# A nanobody against a Spo0A C-terminal domain

An asparagine on one of the target's helices lies within reach of all three binding loops (CDRs) of the starting nanobody. The target is the sporulation initiation factor Spo0A C-terminal domain-containing protein from Fournierella sp. All structures and binding outcomes here come from computed models of the complex, not from measurement.

Target sequence: MNIEREIFEELNRLGVPANLRGRDYIETAIELLMNVPGMGQQITRKLYPSVAKQYDTTPNRAERAIRHAVEVSWERGDPDTLRAYFGHTVRPTIKPTNSEYLCMVARRLAMRIDEGEG

Starting nanobody, the first lead: QVQLQESGGGLVQPGGSLRLSCAASGRISSVALMGWFRQAPGKGREFVASIISLIGSTDYTDSVKGRFTISRDNAKNTMYLQMNNLKPEDTATYYCARGVGGYLGLRGGIPSHWGQGTQVTVSS

Backbone model:
């Protein structure tokens, strides 16, 4: 399984346009969340600075670009996909936070990989 | 899919050093979990070391800490294992590997992509 390809395909289903600056940031953020234990508890202190380092930007700009991409996803994403990710823990009218969005997508992908590896 | 090729193995006396290389056929993300495993004759493959280069995160099995150093050169698309103060118990076929979803050896899973291996023999 190619994890970068799986992240790419899920973000397409979630409605994150490939040309947004935040798209690359979210891809990197999700892979870090999947690969680094405890990163979900350190979004502001570690995740945003790491994304910012990769893309030569600031943590605040990384956060804002991700927030915009999450908003676009929430407004334009496939309704069935959004329900599968957020339907039981987030009300349909309430956009998830960056942390909730990123961590839920990372967790679901990690679970899919565990199931595929048997 | 990216192919991995190990090199740098050989025969060395106890206390000696070797540097293993793992060349990838295509680009591997700086946030990917990469690592080394080894397999002695008649035994299963065991985790040796791992790295995520963007954040400088490394991990080592206890028996190699302080003696082995994993590193990665993203420009050359190559990962390295510097092995110092080699011991007979380090004798094994060494494999480089890429983790799937961050589970390279961390939960006992077997990585989905391996090289063909390079032999390291430490003997008098």
């Amino acid at each position: 399984m190619n994890i970068e390809r799986e992240i790419f395909e899920e973000l397409n289903r979630l409605g994150v346009p490939a040309n947004l600056r935040g798209r690359d940031y979210i891809e990197t953020a999700i892979e870090l969340l999947m690969n680094v234990p405890g990163m979900g508890q350190q979004i502001t202190r570690k995740l945003y600075p790491s994304v910012a380092k990769q893309y030569d930007t600031t943590p605040n700009r990384a956060e804002r670009a991700i927030r915009h991409a999450v908003e676009v996803s929430w407004e334009r994403g496939d309704p069935d996909t959004l329900r599968a990710y957020f339907g039981h823990t987030v009300r349909p009218t309430i956009k998830p936070t960056n942390s909730e969005y990123l961590c839920m997508v990372a967790r679901r992908l990690a679970m899919r990989i565990d199931e595929g590896e048997g | 899919q990216v192919q991995l090729q190990e090199s740098g193995g050989g025969l060395v006396q106890p206390g000696g050093s070797l540097r293993l290389s793992c060349a990838a056929s295509g680009r591997i993300s700086s946030v990917a979990l990469m690592g080394w495993f080894r397999q002695a004759p008649g035994k299963g493959r065991e985790f040796v070391a791992s790295i995520i280069s963007l954040i400088g995160s490394t991990d080592y099995t206890d028996s190699v800490k302080g003696r082995f150093t994993i590193s990665r050169d993203n420009a050359k698309n190559t990962m390295y294992l510097q092995m110092n103060n080699l011991k007979p118990e380090d004798t094994a076929t060494y494999y480089c590997a890429r983790g799937v979803g961050g589970y390279l050896g961390l939960r006992g899973g077997i990585p989905s992509h391996w090289g063909q291996g390079t032999q390291v023999t430490v003997s008098s």

Numbering is sequential along each chain. Residues belong to the nanobody unless marked as the target's.

## Around target N35 and E4

Problem: V31 rests against target E31 and L32, and L54 against target K53 and Q54. The backbones of V31 and G102 hydrogen-bond to target N35. Do V31S, L54Y and G102F give better predicted affinity than the current lead has?

Solution: No, far poorer. The model finds no reliable binding position. Serine offers less nonpolar surface and the new rings may crowd the interface, but their effects cannot be separated.

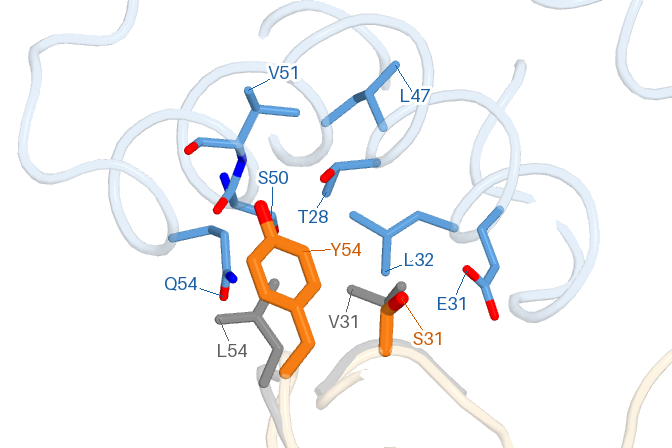
L54Y and V31S on the earlier pose near target E31, L32 and Q54, with old side chains gray, new ones orange and target residues blue. In every panel, a dashed line is a polar contact in that particular model; only those that persist from model to model count as bonds in the text.

Problem: S29 lies against target E4, R98 forms a salt bridge with it, and G101 grazes target I3, M34, N35 and I113. How do S29V, R98A and G101V affect recognition?

Solution: Predicted recognition suffers badly, and placement becomes uncertain. Alanine cannot pair with glutamate, and valine may not fit where glycine sits.

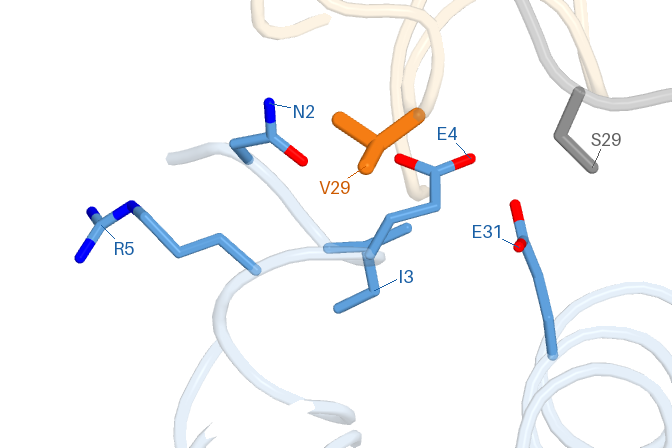
S29V on the earlier pose near target E4.

Problem: A32 brushes target E4, E31 and N35, L33 brushes target N35, and R98 pairs with target E4. Should we expect A32E, L33M and R98K to leave binding intact?

Solution: No, predicted binding is much worse, with no dependable pose. Lysine keeps the positive charge, but the new glutamate may be repelled by the target's glutamates.

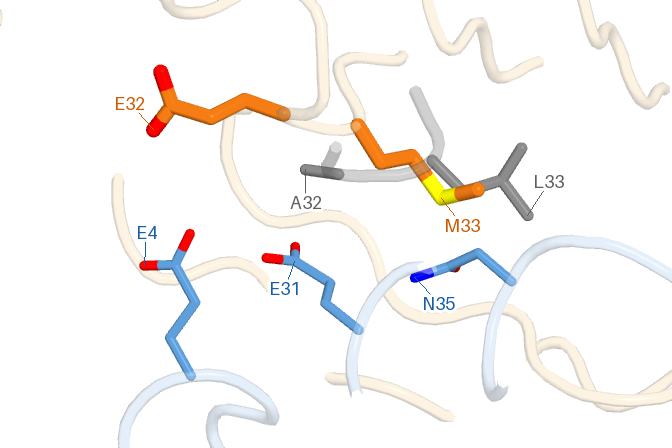
A32E and L33M near target E4, E31 and N35.

Problem: V31 contacts target E31 and L32, R98 pairs with target E4, and G102 bonds to target N35. Would V31L, R98L and G102Y hurt the nanobody's grip?

Solution: Yes, the predicted grip weakens greatly, and no convincing complex emerges. Lost charge pairing and added bulk are both plausible causes.

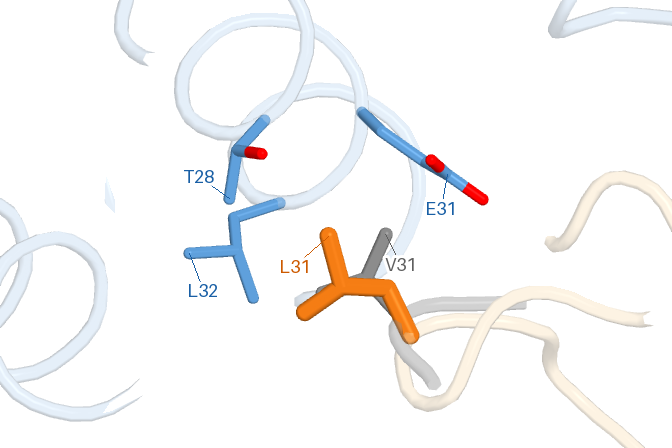
V31L beside target T28, E31 and L32.

Problem: L33 skims target N35, I55 contacts target L32, and Y103 contacts target A110. Do L33R, I55G and Y103K improve affinity?

Solution: No, predicted affinity is far poorer and the pose unresolved. Trading hydrophobic side chains for charges and a glycine probably removes useful packing.

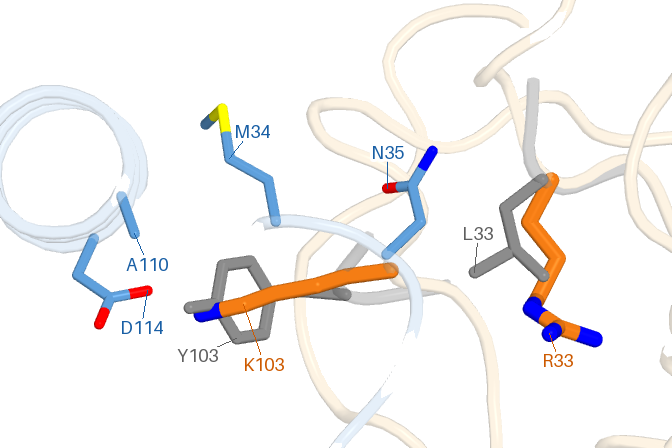
Y103K and L33R on the earlier pose near target M34, N35 and A110.

## CDR2 and the neighbouring loops

Problem: I52 sits against target N35, and I55 against target L32. What do I52V and I55V do to recognition?

Solution: Predicted recognition improves, and this candidate becomes the current lead. V52 keeps target N35 and adds target V36, which V55 and S57 also reach, while L54 loses its backbone hydrogen bond to target K53. Valine is a carbon shorter than isoleucine, which may let CDR2 settle against this nonpolar spot.

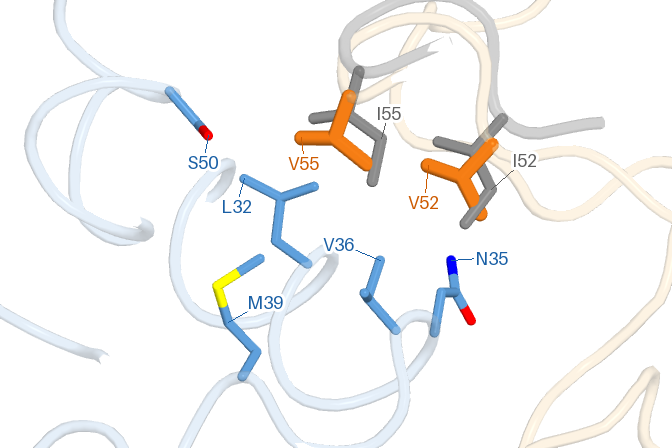
I52V and I55V near target L32, N35 and V36.

Problem: L54 nestles among target L32, S50, K53 and Q54. S29 and S112 lightly touch target E4 and M1, respectively. Should S29K, L54R and S112G leave binding intact?

Solution: No, predicted binding deteriorates sharply, without a trustworthy pose. Arginine may be unwelcome between the target's leucine and positively charged lysine.

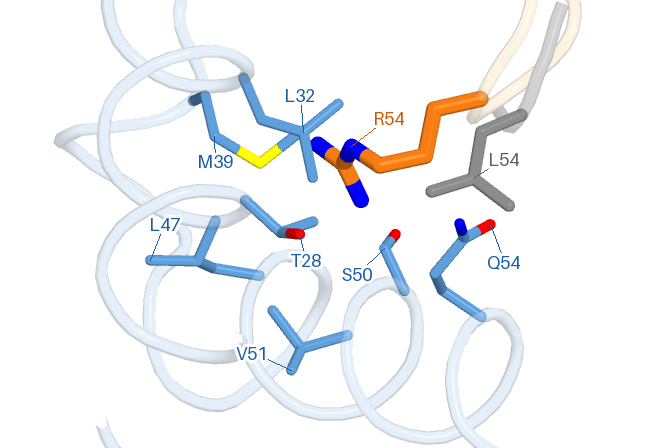
L54R on the earlier pose near target L32, S50 and Q54.

Problem: L33 now rests on target N35, L104 has no lasting contact, and S112 grazes target M1. Would L33F, L104I and S112A hurt the grip?

Solution: Yes, the predicted grip weakens. F33 keeps target N35, I104 stays clear, and A112 brushes target I3 and E117. CDR3 gains contacts with target M34, N35 and D114, but L54 loses target Q54 and S57 loses target V36. The CDR2 losses may outweigh those gains.

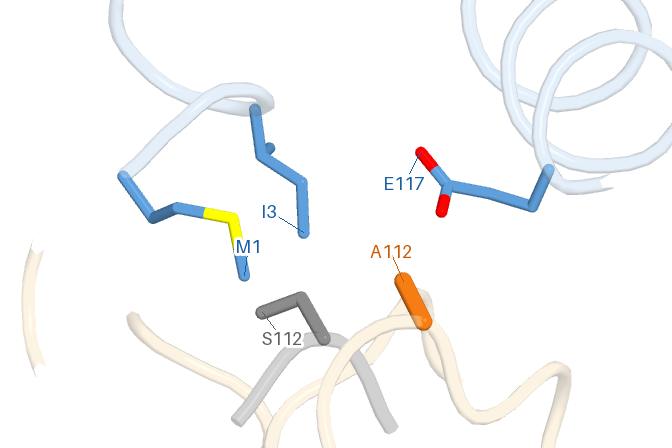
S112A near target M1, I3 and E117.

Problem: A32 skims target E31 and N35, and R98 pairs with target E4. Do A32L and R98Y give better affinity?

Solution: No, predicted affinity falls steeply, and the nanobody cannot be reliably placed. Tyrosine cannot make the salt bridge, and leucine may overfill alanine's space.

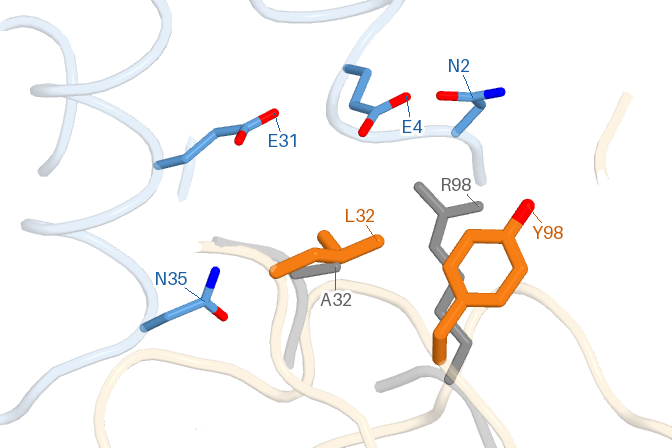
A32L and R98Y near target E4, E31 and N35.

Problem: L54 contacts target L32, S50, K53 and Q54, R98 pairs with target E4, and S112 brushes target M1. How do L54F, R98Y and S112T affect recognition?

Solution: Predicted recognition suffers severely, with no settled pose. R98Y is shared with the previous candidate, which casts suspicion on the missing charge without isolating it.

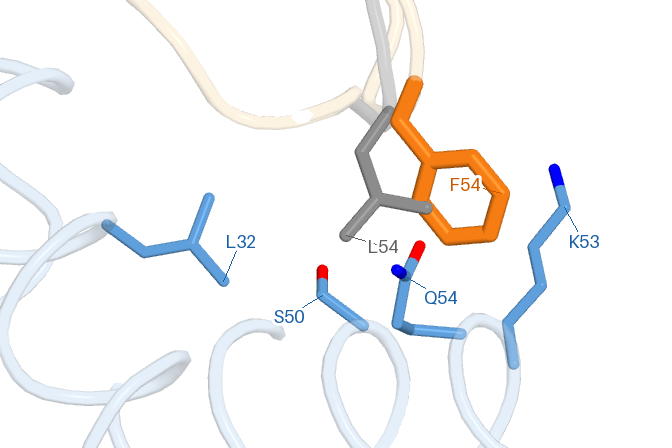
L54F among target L32, S50, K53 and Q54.

## CDR3 and the surroundings of target M34

Problem: G105 and I110 make no consistent target contact, and S112 grazes target M1. Should G105A, I110R and S112G leave binding as it is?

Solution: No, predicted binding changes for the better, making this the current lead. R110 forms a salt bridge with target D114, A105 brushes the same aspartate, and G112 brushes target E117. Y103 gains a backbone-to-backbone hydrogen bond with target M34 and lies against target N35 and P37. The new charge pair plausibly anchors CDR3, though credit belongs to the changes together.

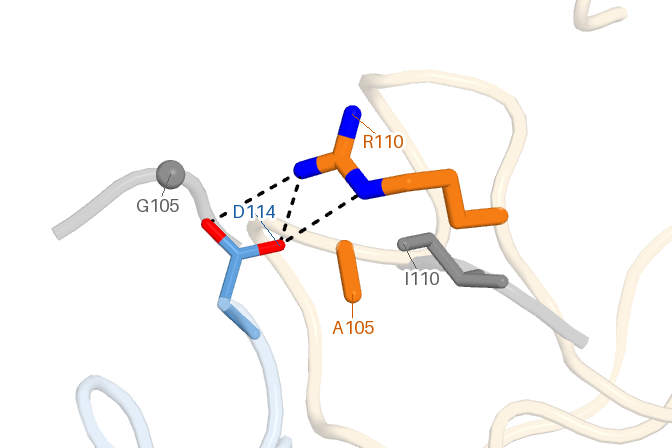
I110R and G105A beside target D114.

Problem: S30 hydrogen-bonds to target Q54, V52 contacts target N35 and V36, and Y103 meets target M34, N35 and P37. Would S30Q, V52I and Y103F hurt the grip?

Solution: Yes, the predicted loss is large. I52 and F103 keep their predecessors' contacts, but Q30 loses the hydrogen bond and V55 leaves target V36. Glutamine may be too long for that bond, and isoleucine may nudge CDR2 outward.

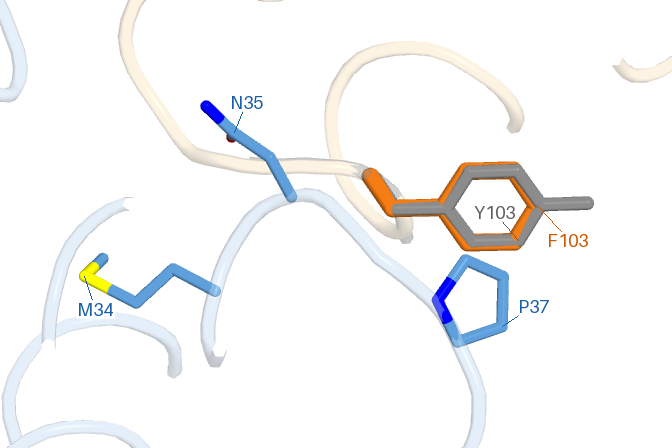
Y103F beside target M34, N35 and P37.

Problem: L33 rests on target N35, G102 skims target I3, M34 and N35, and G112 skims target E117. Do L33D, G102F and G112Q improve affinity?

Solution: No, predicted affinity is much poorer. Yet D33 keeps target N35, F102 bonds backbone to backbone with target M34, and Q112 hydrogen-bonds to the backbone of target M1. These contacts do not explain the drop.

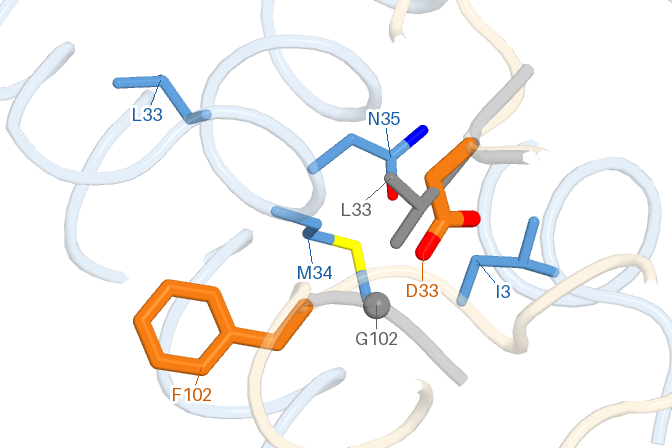
G102F and L33D near target I3, M34 and N35.

Problem: L33 contacts target N35, L54 contacts target L32, S50 and K53, and A105 grazes target D114. What do L33Q, L54P and A105I do to recognition?

Solution: Predicted recognition suffers greatly, leaving the pose in doubt. Proline may distort CDR2 while giving up leucine's reach.

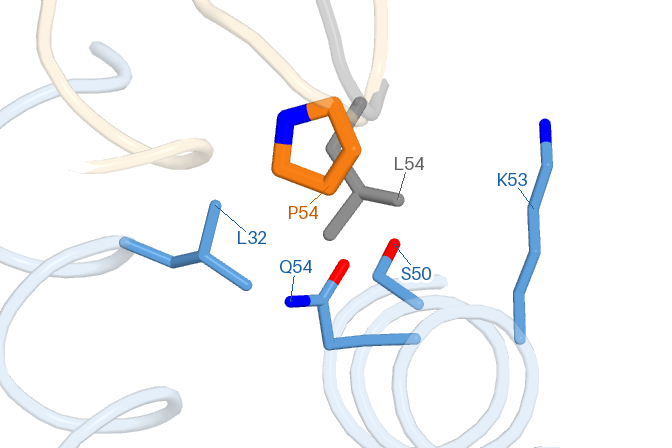
L54P on the earlier pose near target L32, S50 and K53.

Problem: A32 brushes target E31 and N35, and L33 rests on that asparagine. Should A32V and L33Q leave binding intact?

Solution: No, predicted binding is far worse, with no credible placement. Position 32 may lack room for anything larger than alanine, or position 33 may need leucine's shape.

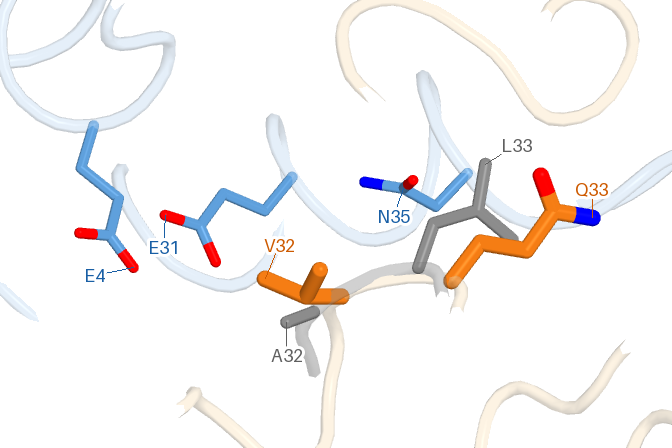
A32V and L33Q near target E4, E31 and N35.

## The whole interface

The best design carries I52V, I55V, G105A, I110R and S112G. Its predicted binding is far better than the starting nanobody's, and its interface is modelled with confidence.

Final sequence: QVQLQESGGGLVQPGGSLRLSCAASGRISSVALMGWFRQAPGKGREFVASIVSLVGSTDYTDSVKGRFTISRDNAKNTMYLQMNNLKPEDTATYYCARGVGGYLALRGGRPGHWGQGTQVTVSS

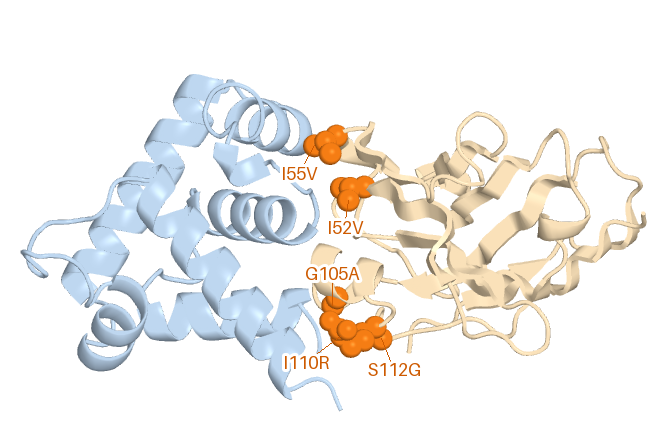
The final complex, with the target pale blue, the nanobody pale orange and changed side chains as orange spheres.

The predictions favor a close fit around target N35, built from the V31 backbone and the side chains of L33, V52 and Y103. They favor compact valines at 52 and 55 against target V36, leucine at 54 against target L32, S50 and K53, and a short hydrogen-bonding serine at 30 for target Q54. Arginines at 98 and 110 complement target E4 and D114.

They disfavor candidates that enlarge A32 or G102, or replace V31, L33, L54 or R98. Because every candidate combines changes, these warnings describe patterns rather than isolated effects, and extra contacts alone do not ensure better predicted binding.